Residue replacements in a nanobody modelled against a Pleurotus peptidase A2 domain-containing protein

The target was a peptidase A2 domain-containing protein from Pleurotus, possibly a single domain of it, with the sequence: MSPPPQDGSFTYTDGGQKFKAVFVIGETRFKFIGSFGELAATIDYPAVLSYDDVSQLRGKDIPFEVDVGIKSVTIRIRDGPTIVADTGADVSPESMLGGIGYWIDEPR

The starting nanobody (VHH), numbered sequentially along its chain, was: EVQLVESGGGLVQAGGSLRLFCAASGFTFSDYNMAWLRQAPGKRREWVALIRTDGTTYYADSVKDRFTISRDNAKNTVSLQMNSLKPEDTAIYFCARIRDHDFDLWGQGTQVTVSS

All structures and effects on binding described here were predicted by computation, and none is an experimental observation.

The first mutant, H101P+F103I, was predicted to bind far worse than the starting design. In the binder's CDR3, H101 had hydrogen-bonded to target D61 and rested against target K60 and Y102, while F103 had covered target M96 and I100. Proline cannot make that hydrogen bond, and isoleucine lacks the broad aromatic face. The mutant could not be placed reliably on the target, and the two effects could not be separated.

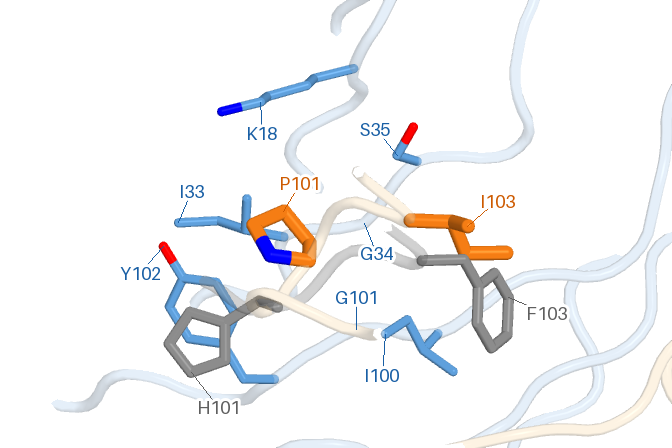
H101P+F103I near target K18, S35, I100, G101 and Y102, with old side chains in gray, new ones in orange and target residues in blue. In every panel, a dashed line is a polar contact in that particular model; the text follows the consensus of the predictions, so the two can differ.

With I98F, also in CDR3, computed binding went down sharply. The isoleucine had sat against target D61 and I100, and no dependable binding geometry emerged with phenylalanine. The larger, rigid ring may not have fitted the space beside target I100, despite being hydrophobic too.

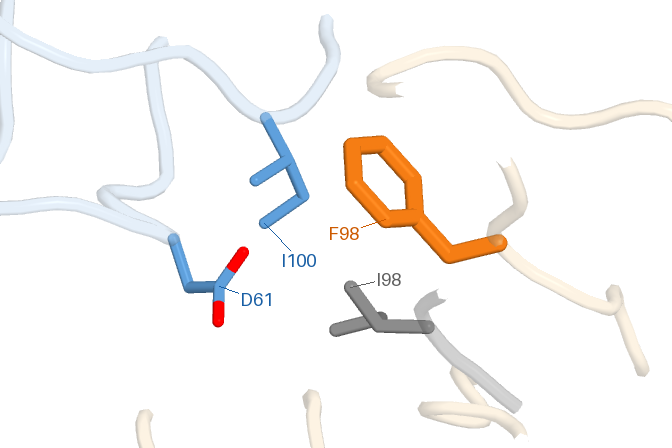
I98F with target D61 and I100.

F103S was expected to hurt greatly. Serine is small and polar, a poor substitute for a ring lying on the nonpolar side chains of target M96 and I100. The position of the binder became uncertain, suggesting that this hydrophobic contact helped anchor it.

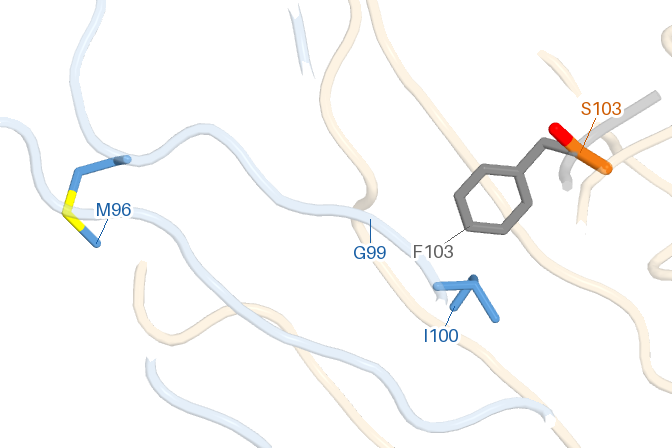
F103S with target M96, G99 and I100.

The mutant N33K+F103L was also predicted to bind much worse. N33, in CDR1, had hydrogen-bonded to target D61. Lysine could in principle pair with that aspartate, and leucine kept position 103 hydrophobic, but the model found no convincing arrangement for the complex. This mutant alone did not show which replacement was responsible.

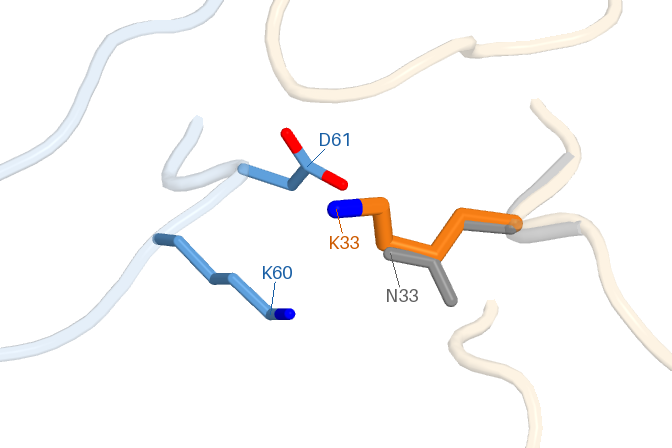
N33K, laid onto the earlier design's pose, with target K60 and D61.

For R52F+Y59N, both in CDR2, computed binding went up, and this mutant became the working design. R52 had hydrogen-bonded to the backbone of target K60 and D61, whereas F52 lay against target D61. Y59 had made a backbone hydrogen bond to target R78, while N59 held no persistent contact. Elsewhere, the binder's own D61 came to rest against target E65, and I98 lost contact with target D61. Removing a positive charge near target K60 may have helped, although the gain could not be assigned to either replacement.

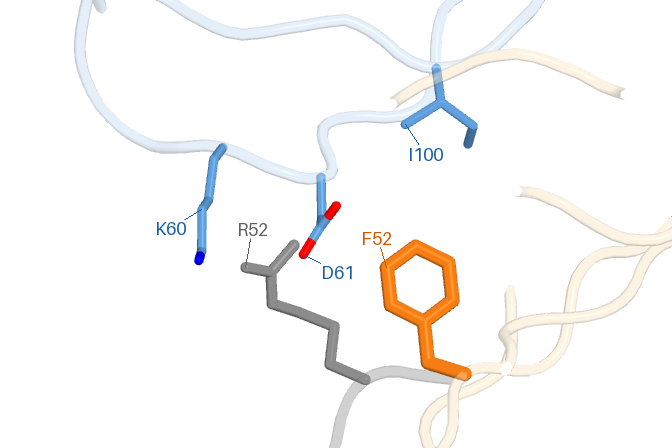
R52F with target K60, D61 and I100.

Y58H+I98V was predicted to bind far worse than this working design. H58, in CDR2, still touched target P63 and R78 as the tyrosine had, and V98 still touched target I100. The identity of the contacts therefore did not explain the loss. Both side chains were smaller, so one or both may have filled their sites less completely.

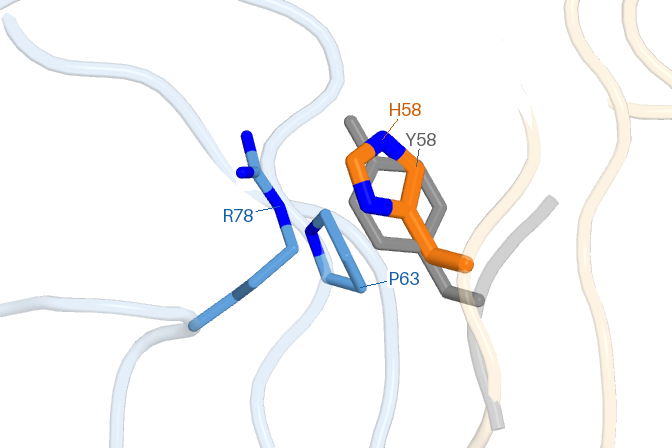
Y58H with target P63 and R78.

Computed binding went down with F52R+D102K. The restored arginine regained its hydrogen bonds to the backbone of target K60 and D61. In CDR3, D102 had only grazed target S35, and the lysine only grazed target I100. Binder W47 gained contact with target R78, and I98 with target D61, yet these additions brought no net benefit. The shift toward positive charge may have been unwelcome near target K18 and K60.

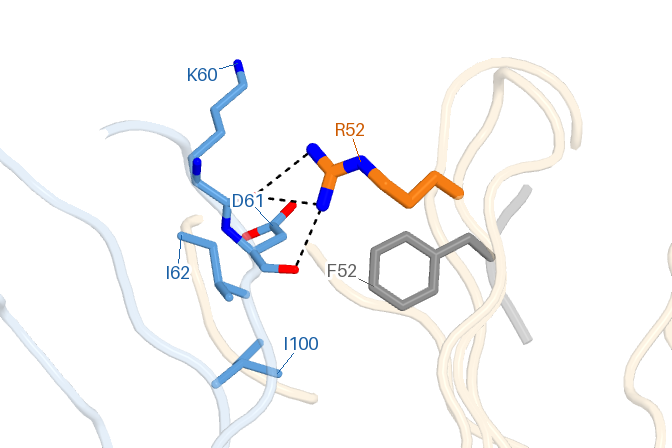
F52R with target K60, D61, I62 and I100.

F103V was expected to hurt severely. In the working design, the phenylalanine lay over target M96 and G99, and with valine the binder had no well-defined placement. A glycine leaves the target backbone exposed to a flat ring, and a short, branched side chain probably could not span that surface.

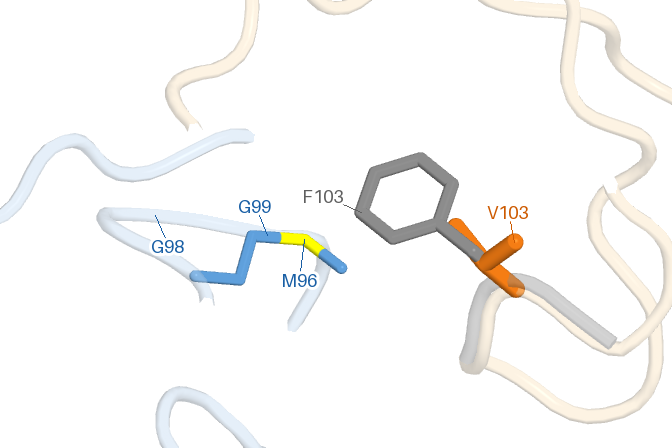
F103V, laid onto the earlier design's pose, with target M96, G98 and G99.

The conservative replacement D102E was predicted to bind worse. The longer glutamate formed a salt bridge with target K18, where aspartate had merely brushed target S35, and binder W47 gained contact with target G99. These contacts did not account for the decline, although an exposed salt bridge often contributes little once the cost of displacing water and ordering flexible side chains is paid.

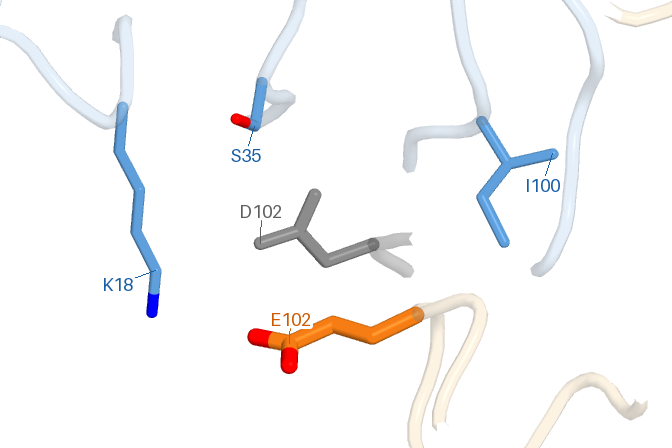
D102E with target K18, S35 and I100.

F52R+Y58Q lowered computed binding. R52 again bonded to the backbone of target K60 and D61, while Q58 kept the tyrosine's contact with target P63 but not with R78. Binder I98 regained target D61, binder D102 formed a salt bridge with target K18, and W47 lost target E65. Both mutants that restored R52 thus fell behind, consistent with a preference for phenylalanine, but each carried a second replacement.

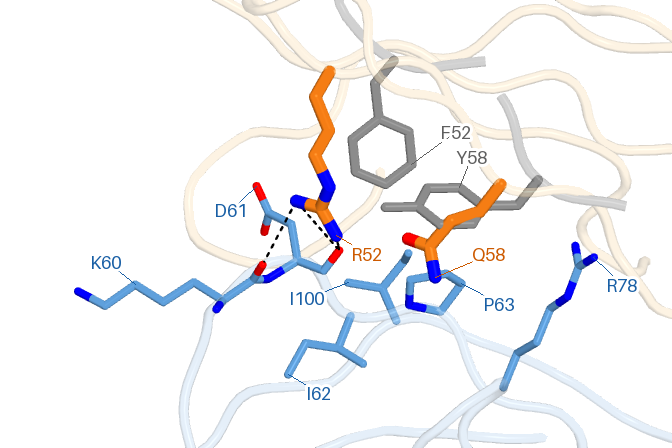
F52R+Y58Q with target K60, D61, I62, P63, R78 and I100.

On its own, Y58K was predicted to bind much worse. Lysine stayed in contact with target P63 but lost target R78. A tyrosine ring can lie against both a proline and the flat end of an arginine, so its loss probably mattered, and the new positive charge may also have been repelled by R78.

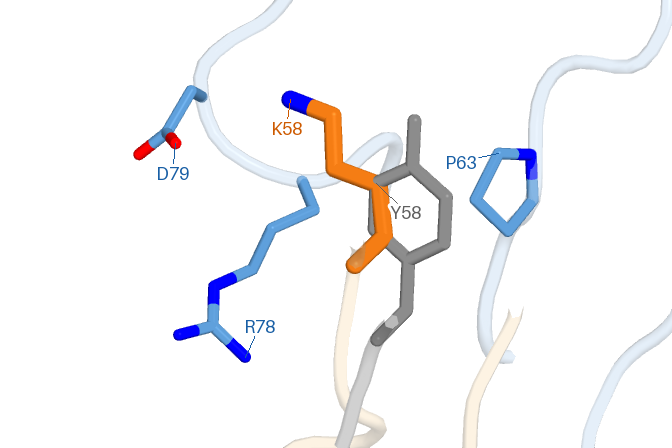
Y58K with target P63, R78 and D79.

D100Y, in CDR3, was expected to hurt. The aspartate had been in marginal contact with target K18, and the tyrosine found no lasting partner. The contacts offered little explanation, though a weak attraction to the lysine may have been lost or the loop's shape altered.

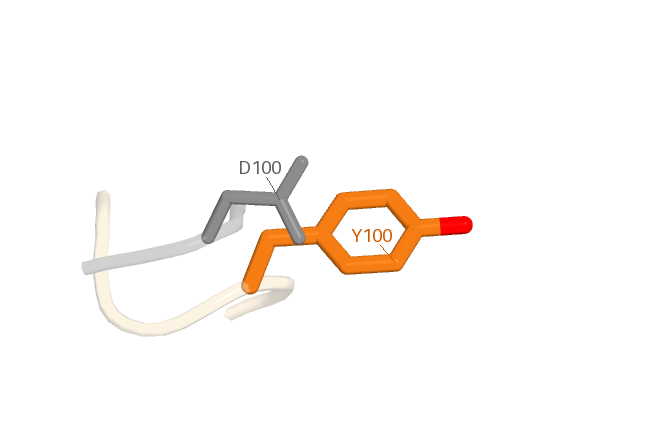
D100Y, with no target residue close enough to be drawn.

Computed binding fell steeply with I98G. Removing the side chain abolished the contact with target I100, and binder D61 no longer rested against target E65. Together with the phenylalanine result, this suggested that position 98 needed a hydrophobic group of closely matched size.

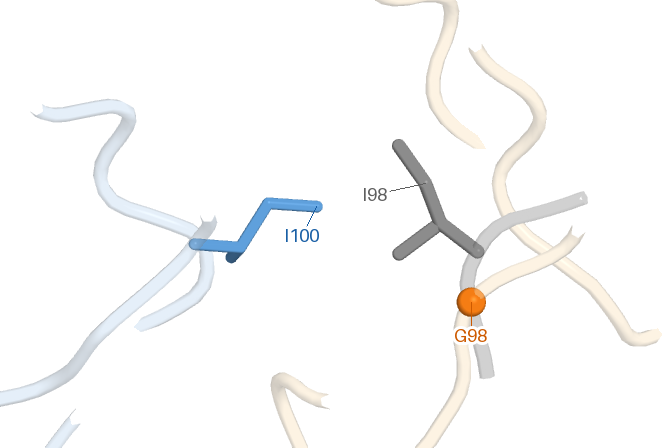
I98G with target I100.

D102G was predicted to bind better, and it became the new working design, retaining F52 and N59. The glycine made no sustained contact, but only the faint one with target S35 was given up. Binder H101 exchanged contact with target K60 for target G101, and framework R44 gained contact with target V68 and a hydrogen bond to the backbone of target S92. The benefit therefore appeared indirect: glycine allows backbone angles that aspartate, glutamate and lysine disfavor, and may have let CDR3 settle more closely.

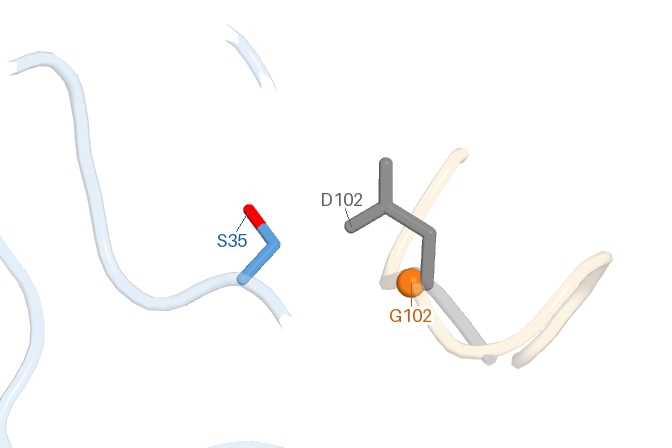
D102G with target S35.

Against this working design, I98T was expected to hurt greatly. Threonine is branched like isoleucine but shorter, and it would bring a hydroxyl toward the nonpolar side chain of target I100. The complex could no longer be modelled with confidence, in keeping with a need for snug hydrophobic packing there.

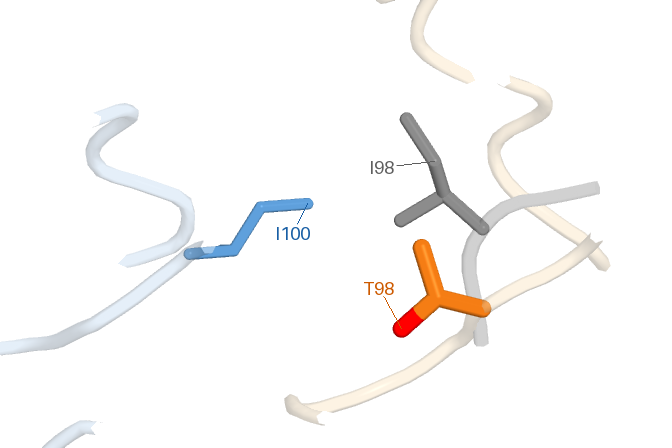
I98T with target I100.

F103L, now without an accompanying replacement, sent computed binding far down. The ring had covered target M96 and G99, and leucine left the binder's orientation unresolved. Even a sizeable aliphatic side chain was thus insufficient, which pointed to the flat shape of phenylalanine. This replacement could also have accounted for the earlier N33K+F103L result, leaving the effect of N33K unknown.

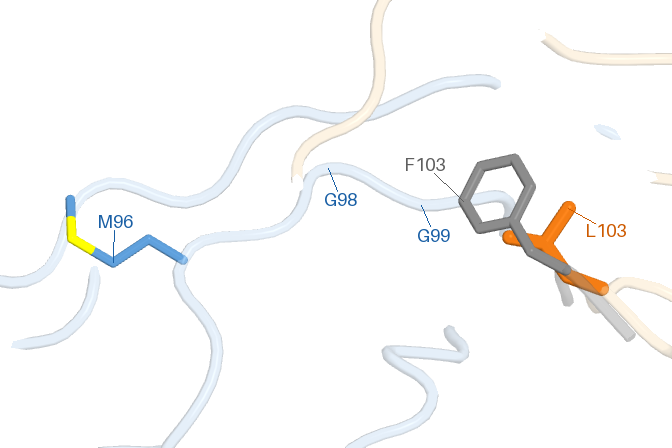
F103L with target M96, G98 and G99.

N59G left computed binding essentially unchanged and was not carried forward. In the current working design, N59 made the backbone hydrogen bond to target R78 that Y59 had originally made, and glycine kept it. A main-chain contact needs no particular side chain, which probably explained the tolerance.

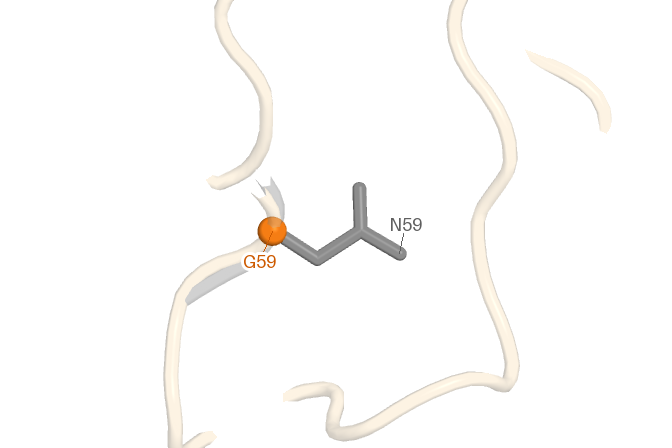
N59G, with no target residue close enough to be drawn.

Y58N was predicted to bind far worse. The tyrosine had bridged target P63 and R78, and with the short, polar asparagine no trustworthy binding mode was found. As with lysine, the likely cause was the loss of a broad ring against these two residues.

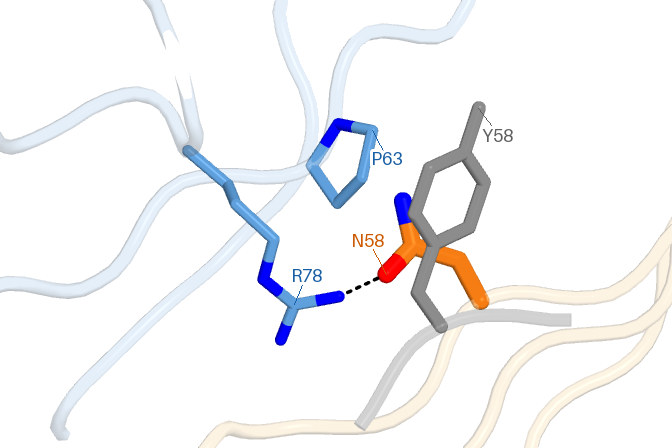
Y58N with target P63 and R78.

The best design overall carried R52F+Y59N+D102G. It was predicted to bind far better than the starting nanobody, although its interface was modelled with only moderate confidence. Its sequence was: EVQLVESGGGLVQAGGSLRLFCAASGFTFSDYNMAWLRQAPGKRREWVALIFTDGTTYNADSVKDRFTISRDNAKNTVSLQMNSLKPEDTAIYFCARIRDHGFDLWGQGTQVTVSS

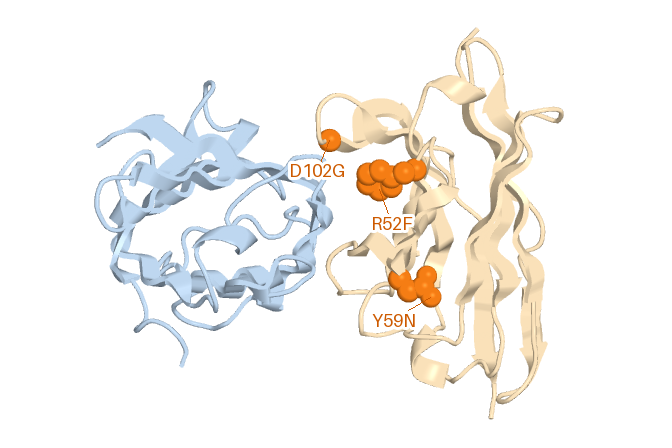
The whole final complex, with the target in pale blue, the binder in pale orange and side chains that differ from the start as orange spheres.

The predictions favored a binder with three closely fitted side chains: phenylalanine at 103 over target M96 and G99, isoleucine at 98 against target I100, and tyrosine at 58 across target P63 and R78. They also favored glycine at 102, aspartate over tyrosine at 100 and, less certainly, phenylalanine over arginine at 52 beside target D61. Position 59 bonded through its backbone and accepted asparagine or glycine. Binder H101 hydrogen-bonded to target D61 and touched target I100, G101 and Y102, but was never replaced alone.

The framework supplied much of the remaining modelled interface, though its preferences went untested. Binder R44, R45 and E46 lay along the target loop from S92 to L97, W47 covered target P63 to E65 and G98, W106 met target M96, and binder D61 formed a salt bridge with target R76. In CDR2, L50 touched target P63 and I100. The predictions argued against smaller or nonaromatic residues at binder positions 58 and 103, against bulkier, smaller or polar residues at 98, and against lengthening the side chain at 102 to reach target K18.